Antibody swaps against a bacterial DUF4258 protein

The target is a bacterial DUF4258 domain-containing protein: MVDIETIQKRVQDGNYLVKSHAIIHALKEGFERQHIIEAVLNGKIIEEYPDSERVLICGNAILAKDVDIYLHVVCEYADPVYIEFVTAYIPDEIEWEKPPFKRRKR

The starting antibody Fv, with heavy (HC) and light (LC) chains each numbered sequentially, is: VH: QVQLQQSGAELVKPGASVKLSCKASGYSFLSHPMQWVKQRPGQGLEWIGEIYPINRGTNYNQKFKGKATLTVDTSSSTAYMQLSSLTSEDSAVYYCANEYKLNTYWGQGTTLTVSS VL: DVVMTQTPLSLPVSLGDQASISCRSSQSLVVENGVSYLHWYLQKPGQSPKLLIYKVSNRASGVPDRFSGSGSGTDFTLKISRVEAEDLGVYFCSQDSYVPVTFGGGTKLEIK

Predicted structure:
């Protein structure tokens, strides 16, 4: 089991990996690598996928003065040193509550 | 444990469309992108694109934009690839694959034959 | 797109020989923290590809230790220390550092 403090410590120490796949996706949605890092560093684990050694983190990122958003970041913790940012996205309001820490009931 | 079960062989006419499926089991479908790969004899392997089930985000090889459309049905843990405006160049084996715990698992492949 | 060039295209061997396969990329595969997403696959006749080596030098689960990978930057090598009959097939390198993912053209390992 991983906790948020362990993930955040690794990220603070520079022990993370981001493939171009995630960066390209982020740019399509209007945010960048720095916003992914920011959201993880202030975020919470909102879903766990232990079979896959991955978690979903929700955190806040500041895009510009007085403009901020919530991001979701899928993180892999399988490597003992590095956290891998698998993907990041702006949560849609149909599937997620406001703020987007919980899926809406159907 | 991880299994990717692909739909059966297809024989179709030029100009038609086809939708191939890949049913996943043995892992958390939402947390892993699904990859699609084309293999023609003599041309090796070509990456078509990927889809992230958690938000349905996609990345496509530019070569396949407009040709391939990737979707998922998360309730059935199934990924789909639609190929449109088929030509003989689309005749190939198509694989789905995923990356899981520092490994790659592949479906058995679906053979598509486009014949006039 | 990153072009992946494999040599040789065909590699005839006797059982028990060492085999060496080269893969060269058109640009460095090194991304942040020194990691290169360079992978090796084996595809046996009538089968799907199977991962052998990931991130240059790490053996996938269940892969015998006679397989080893090395290299950096743009030049990568797969070695098989003692070829066995089950090792015959087509070997592919791939890079996943950049989109689109690209593959080498393959190397057929076959009996002399």
């Amino acid at each position: 089991m991983v906790d948020i403090e362990t993930i955040q410590k690794r990220v603070q120490d520079g022990n993370y990996l981001v493939k171009s796949h995630a960066i390209i996706h982020a740019l399509k949605e209007g945010f960048e690598r720095q916003h992914i890092i920011e959201a993880v560093l202030n975020g919470k684990i909102i879903e766990e996928y232990p079979d896959s050694e991955r978690v979903l983190i929700c955190g806040n990122a500041i895009l510009a003065k007085d403009v901020d958003i919530y991001l979701h970041v899928v993180c892999e913790y399988a490597d003992p040193v590095y956290i891998e940012f698998v993907t990041a996205y702006i949560p849609d309001e149909i599937e997620w509550e406001k703020p987007p820490f919980k899926r809406r009931k159907r | 444990q991880v299994q990717l079960q692909q739909s059966g062989a297809e024989l179709v006419k030029p100009g038609a469309s086809v939708k191939l499926s890949c049913k996943a089991s043995g892992y958390s479908f939402l947390s892993h992108p699904m990859q699609w790969v084309k293999q023609r004899p003599g041309q090796g392997l070509e990456w078509i694109g990927e889809i992230y089930p958690i938000n349905r985000g996609t990345n496509y090889n530019q070569k396949f934009k407009g040709k391939a459309t990737l979707t998922v049905d998360t309730s059935s843990s199934t990924a789909y690839m639609q190929l449109s405006s088929l030509t003989s160049e689309d005749s190939a084996v198509y694989y789905c694959a995923n990356e899981y715990k520092l490994n790659t698992y592949w479906g058995q492949g679906t053979t598509l034959t486009v014949s006039s | 797109d990153v072009v992946m060039t494999q040599t040789p295209l065909s590699l005839p061997v006797s059982l028990g020989d060492q085999a060496s396969i080269s893969c060269r990329s058109s640009q460095s595969l090194v991304v942040e923290n020194g990691v290169s997403y360079l992978h090796w696959y084996l595809q046996k006749p009538g089968q799907s590809p199977k991962l052998l080596i990931y991130k240059v030098s790490n053996r996938a689960s269940g892969v015998p230790d006679r397989f080893s990978g090395s290299g950096s930057g743009t030049d990568f090598t797969l070695k098989i220390s003692r070829v066995e009959a089950e090792d015959l097939g087509v070997y592919f390198c791939s890079q996943d550092s950049y989109v689109p993912v690209t593959f080498g053209g393959g190397t057929k390992l076959e009996i002399k």

Every structure and binding outcome here is a computational prediction, not a measurement.

With the starting design as the baseline, what does LC Asp96His do in CDR-L3? It is predicted to destabilize the complex greatly. LC Asp96 forms a salt bridge with target Lys19 and a hydrogen bond with target His21. Histidine lacks the negative charge that suits lysine, and the variant yields no reliable model.

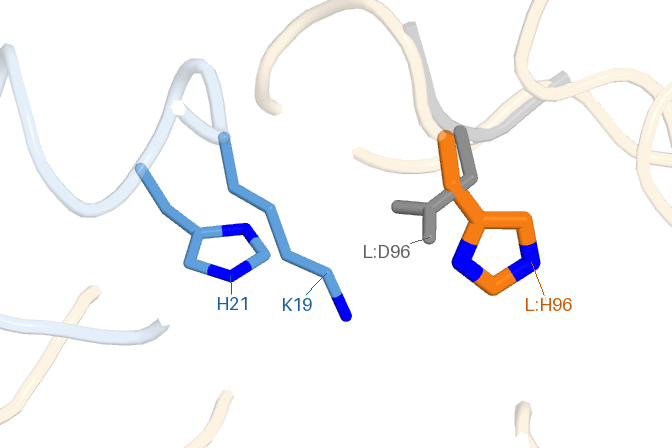
LC Asp96His with target Lys19 and His21; in close-ups the old side chain is gray, the new one orange and target residues blue. Each close-up shows one of several predicted models, with close polar atoms joined by dashes; only those that persist from model to model count as bonds in the text.

How does LC Asp96Tyr fare at the same position? Predicted binding is far weaker, and the binding arrangement is again uncertain. Both replacements are larger and uncharged, suggesting that the site beside target Lys19 and His21 needs a small acid. The aspartate stays.

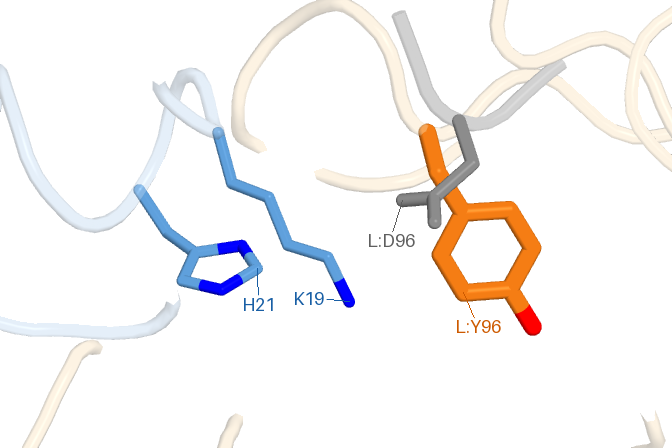
LC Asp96Tyr with target Lys19 and His21.

What follows from HC Tyr100Phe in CDR-H3? Predicted affinity is about the same, so the baseline stands. The ring still rests against target Asp51 and Ser52, but the hydrogen bond to the Asp51 backbone goes, as do those from HC His32 to target Ser52 and Arg54. The tyrosine hydroxyl appears dispensable.

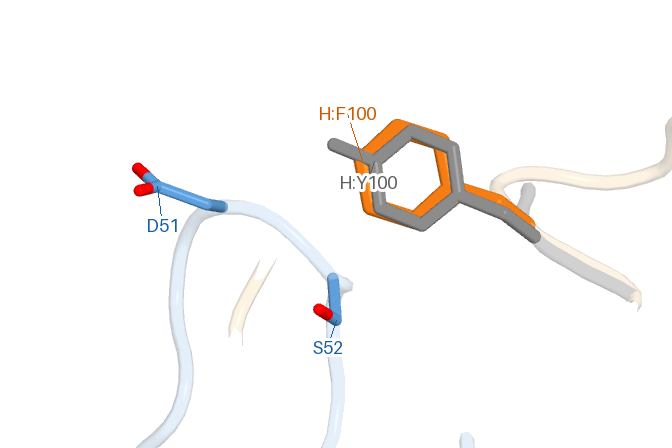
HC Tyr100Phe with target Asp51 and Ser52.

What happens when a trial combines HC Tyr52Phe/LC Tyr37Gln, in CDR-H2 and CDR-L1? The pair ranks far lower. In the baseline, HC Tyr52 covers target Val86 and Thr87, while LC Tyr37 lies against target Lys19. Losing the first residue's hydroxyl or the second's ring could be responsible, but the variant cannot be placed with confidence and neither swap is tested alone.

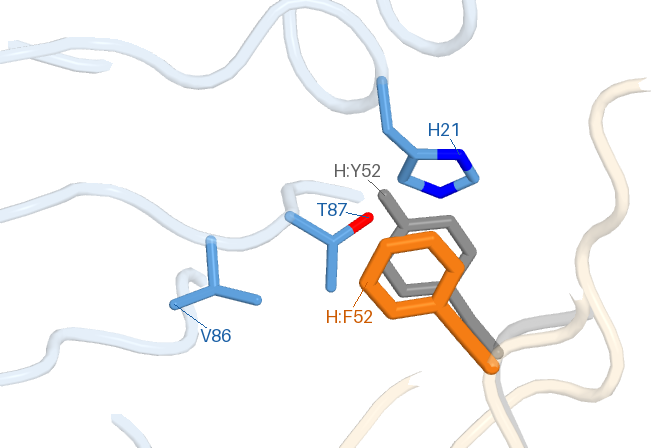
HC Tyr52Phe with target His21, Val86 and Thr87.

And HC Ser28Met/LC Tyr37Trp, in CDR-H1 and CDR-L1? Predicted binding hardly changes, and neither swap is kept. Methionine meets target Tyr49 as serine does. The broader tryptophan retains target Lys19 and also reaches Leu17, while LC Asp96 settles against Lys19. Larger side chains seem to fit here without a net benefit.

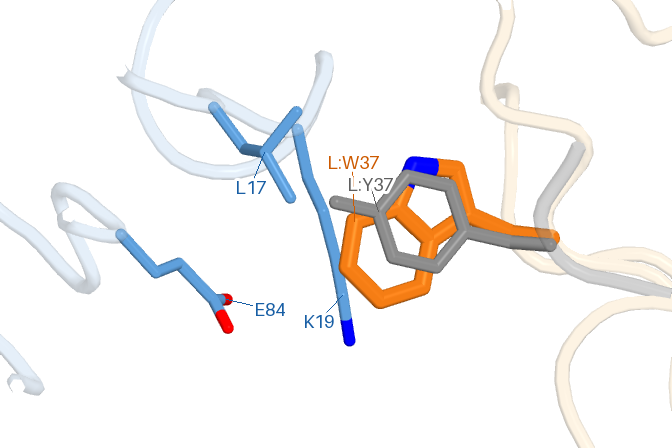
LC Tyr37Trp with target Leu17, Lys19 and Glu84.

What is the effect of HC Ile54Thr/Arg56Pro in CDR-H2? Together they are predicted to diminish binding sharply. HC Ile54 sits on a hydrophobic patch of target Leu56, Val74 and Tyr89, and HC Arg56 pairs with target Glu95. Threonine is smaller and more polar, and proline removes the charge and constrains the loop. With no dependable model, either could be the cause.

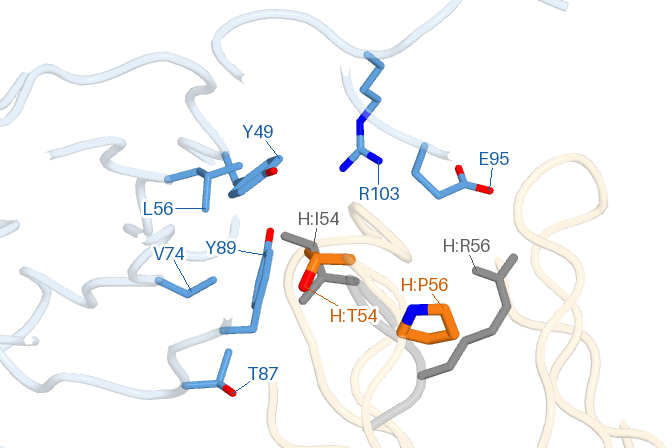
HC Ile54Thr/Arg56Pro with target residues including Leu56, Val74, Tyr89 and Glu95.

How does HC Asn55Asp/Tyr100Val, in CDR-H2 and CDR-H3, compare? Predicted affinity is much higher, and this becomes the baseline. Aspartate keeps asparagine's hydrogen bond to target His25 and contact with Tyr89, though its charge lies near target Glu29. Valine gives up tyrosine's hold on target Asp51 and Ser52, while HC Lys101 moves against Asp51. HC Ser31 loses its hydrogen bond to target Ser52. These contacts do not readily explain the gain.

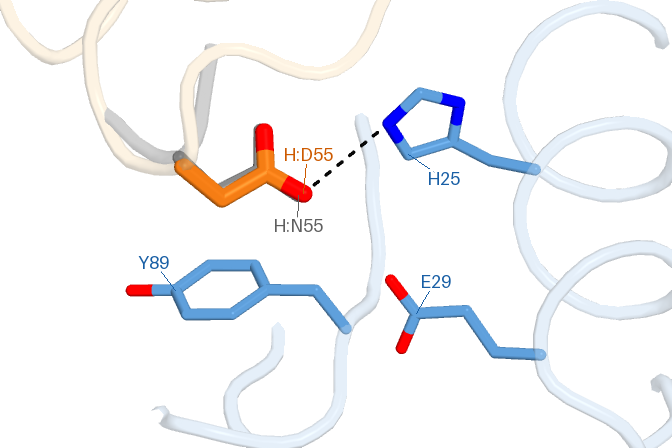
HC Asn55Asp with target His25, Glu29 and Tyr89.

What does HC Leu30Tyr bring to CDR-H1? Predicted binding is weaker, so leucine stays. It only grazes target Arg103, whereas tyrosine leans on that residue and hydrogen-bonds to it. The drop is unexplained, a reminder that added contacts need not improve a design.

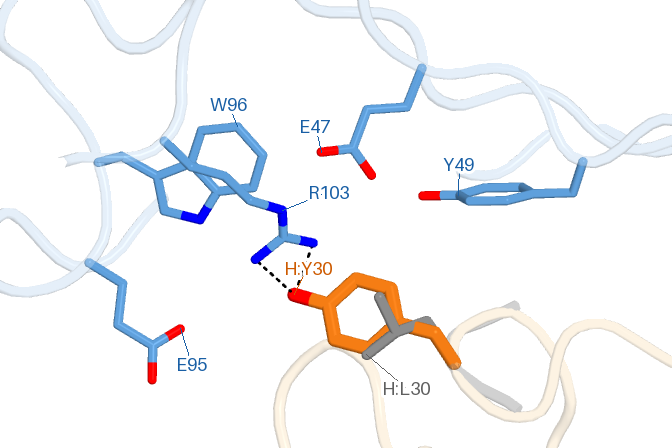
HC Leu30Tyr with target residues including Tyr49 and Arg103.

What about HC Pro33Glu in the same loop? The swap is predicted to stabilize the complex and joins the baseline. Proline scarcely reaches target Arg54 and Val86, but glutamate forms a salt bridge with Arg54, a likely source of the gain. Elsewhere, framework residue HC Trp47 meets target His21, HC Leu102 meets target Asp79 and LC Val35 meets target Tyr82, while LC Asp96 loses a backbone hydrogen bond with His21.

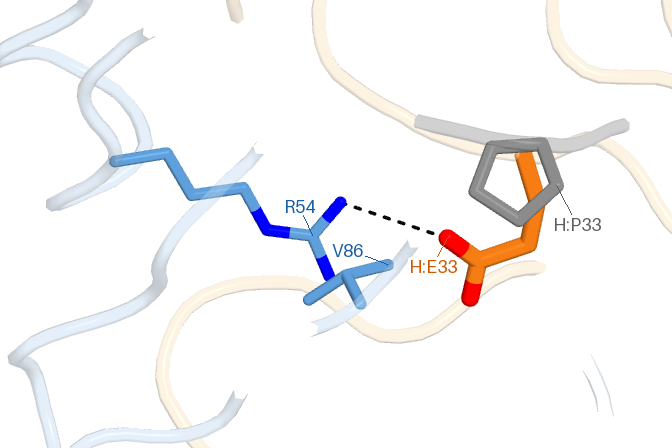
HC Pro33Glu with target Arg54 and Val86.

What does the reversal HC Asp55Asn do? It ranks about level with the baseline, which keeps aspartate. Asparagine still touches target Tyr89 and avoids the like charge near Glu29, but the hydrogen bond to His25 disappears. This hints that the earlier paired gain owes more to HC Tyr100Val, although the background now includes HC Glu33.

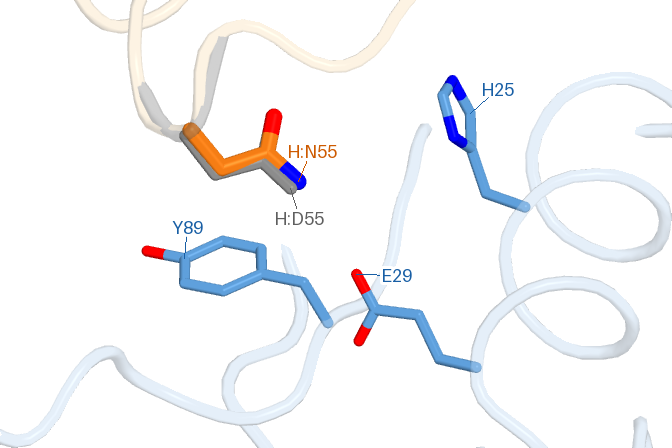
HC Asp55Asn with target His25, Glu29 and Tyr89.

Where does HC Ser31Pro in CDR-H1 lead? It is predicted to boost binding and is carried forward. Proline keeps serine's contacts with target Tyr49 and Arg54, including the backbone hydrogen bond to Arg54, but drops the bond to Ser52. HC Ser28 shifts its hydrogen bonding from target Ser52 to Asp51, and HC Lys101 loses its bond to the Asp51 backbone. Proline may hold the loop in a favorable shape.

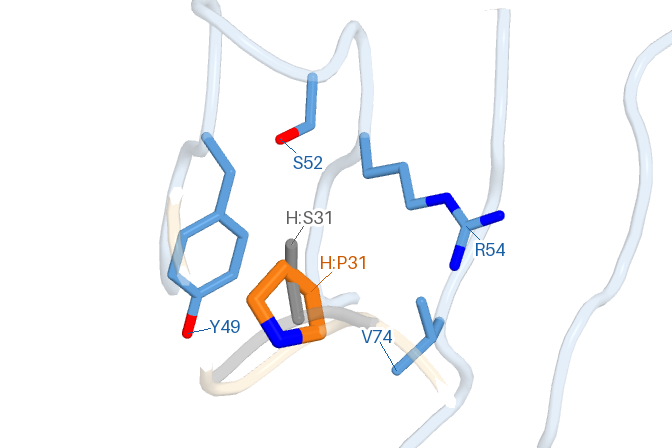
HC Ser31Pro with target Tyr49, Ser52, Arg54 and Val74.

How does the shorter acid of HC Glu99Asp perform in CDR-H3? Predicted affinity is essentially unchanged, and glutamate remains. Aspartate loses the salt bridge with target Lys19 and only brushes Arg54. That bridge seems expendable, perhaps because LC Asp96 also pairs with the lysine.

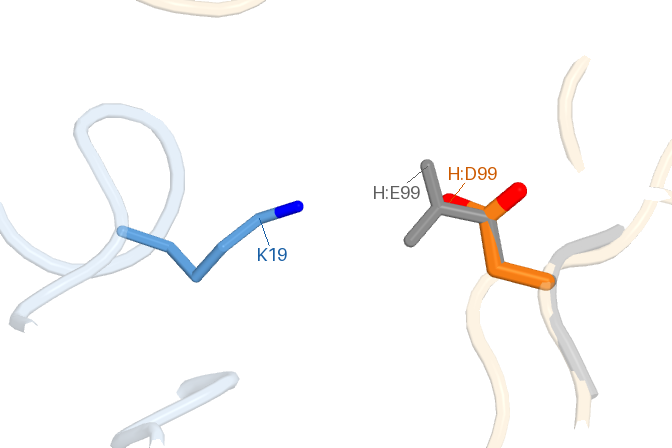
HC Glu99Asp with target Lys19.

What comes of HC Pro31Glu/Lys101Glu, in CDR-H1 and CDR-H3? This trial ranks far below the baseline. HC Glu31 keeps target Tyr49 and the backbone bond to Arg54 but no longer nestles against Arg54. HC Lys101 lies along target Asp51, Ser52 and Glu53, whereas its replacement touches only Asp51, like charge against like. HC Ser28 also loses target Tyr49 and Asp51. Repulsion and a loosened CDR-H1 are both plausible causes.

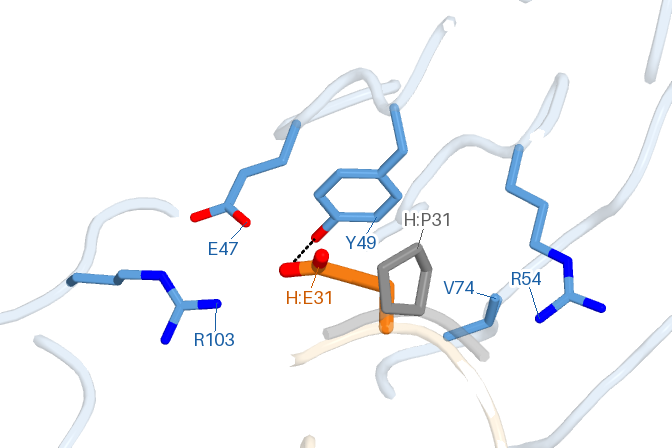
HC Pro31Glu with target residues including Glu47, Tyr49 and Arg54.

What does HC His32Ser change in CDR-H1? Predicted binding is about as strong, and the baseline holds. Histidine presses against and hydrogen-bonds to target Ser52 and Arg54, which the smaller serine hardly reaches. HC Val100 gains contact with target Ser52, possibly compensating.

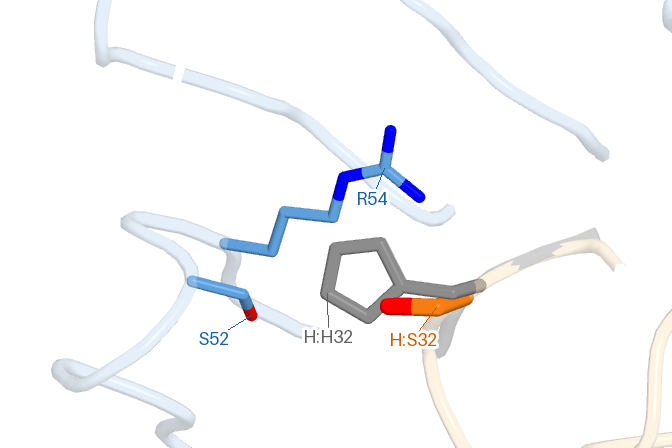
HC His32Ser with target Ser52 and Arg54.

How does LC Glu32Thr turn out in CDR-L1? It ranks much the same and is not adopted. A hydrogen bond replaces the salt bridge with target Arg33, and threonine touches target Tyr16 as well as Leu17. HC Glu33 gains a salt bridge with target Lys19, while LC Tyr37 loses contact with that lysine. These exchanges may cancel.

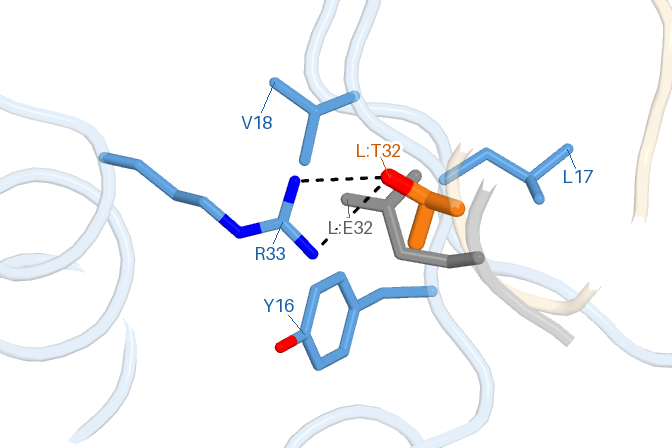
LC Glu32Thr with target Tyr16, Leu17, Val18 and Arg33.

What results from HC Thr58Asp in CDR-H2? Predicted affinity barely moves, so threonine stays. Either residue hydrogen-bonds to target Lys28 through its backbone, which may explain why the side chain matters little. HC Ser28 loses its backbone bond with target Asp51 at no evident cost.

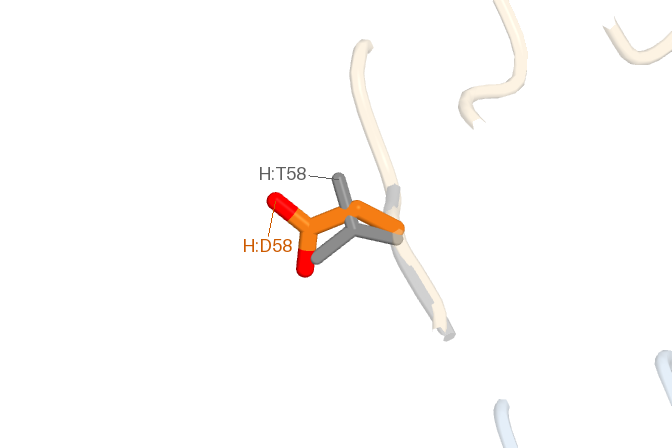
HC Thr58Asp, with no target residue close enough to be drawn.

The best design carries HC Ser31Pro/Pro33Glu/Asn55Asp/Tyr100Val and ranks far higher than the start, with a confidently predicted interface: VH: QVQLQQSGAELVKPGASVKLSCKASGYSFLPHEMQWVKQRPGQGLEWIGEIYPIDRGTNYNQKFKGKATLTVDTSSSTAYMQLSSLTSEDSAVYYCANEVKLNTYWGQGTTLTVSS VL: DVVMTQTPLSLPVSLGDQASISCRSSQSLVVENGVSYLHWYLQKPGQSPKLLIYKVSNRASGVPDRFSGSGSGTDFTLKISRVEAEDLGVYFCSQDSYVPVTFGGGTKLEIK

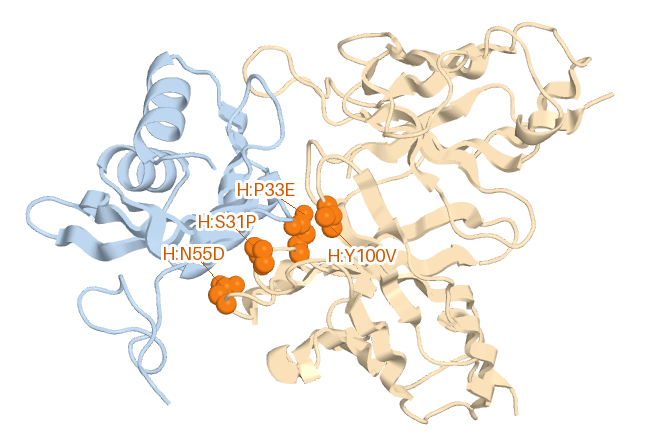
The final complex, with the target pale blue, the binder pale orange and side chains that differ from the start as orange spheres.

For this target, the predictions favor acids facing its basic residues: LC Asp96 at target Lys19 and His21, and HC Glu33 at target Arg54. They also favor proline at HC 31 against target Tyr49 and Arg54, and probably valine over an aromatic ring at HC 100. Paired swaps suggest, less firmly, keeping hydrophobic HC Ile54 on target Leu56, Val74 and Tyr89, along with HC Arg56, HC Tyr52 over target Val86 and Thr87, an aromatic at LC 37 beside target Lys19, and HC Lys101 by the acidic target Asp51 and Glu53.

The swaps tried at HC 32, 55, 58 and 99 and LC 32 suggest some freedom there. The predictions argue against bulky neutral residues at LC 96, tyrosine at HC 30, and glutamates placed together at HC 31 and 101.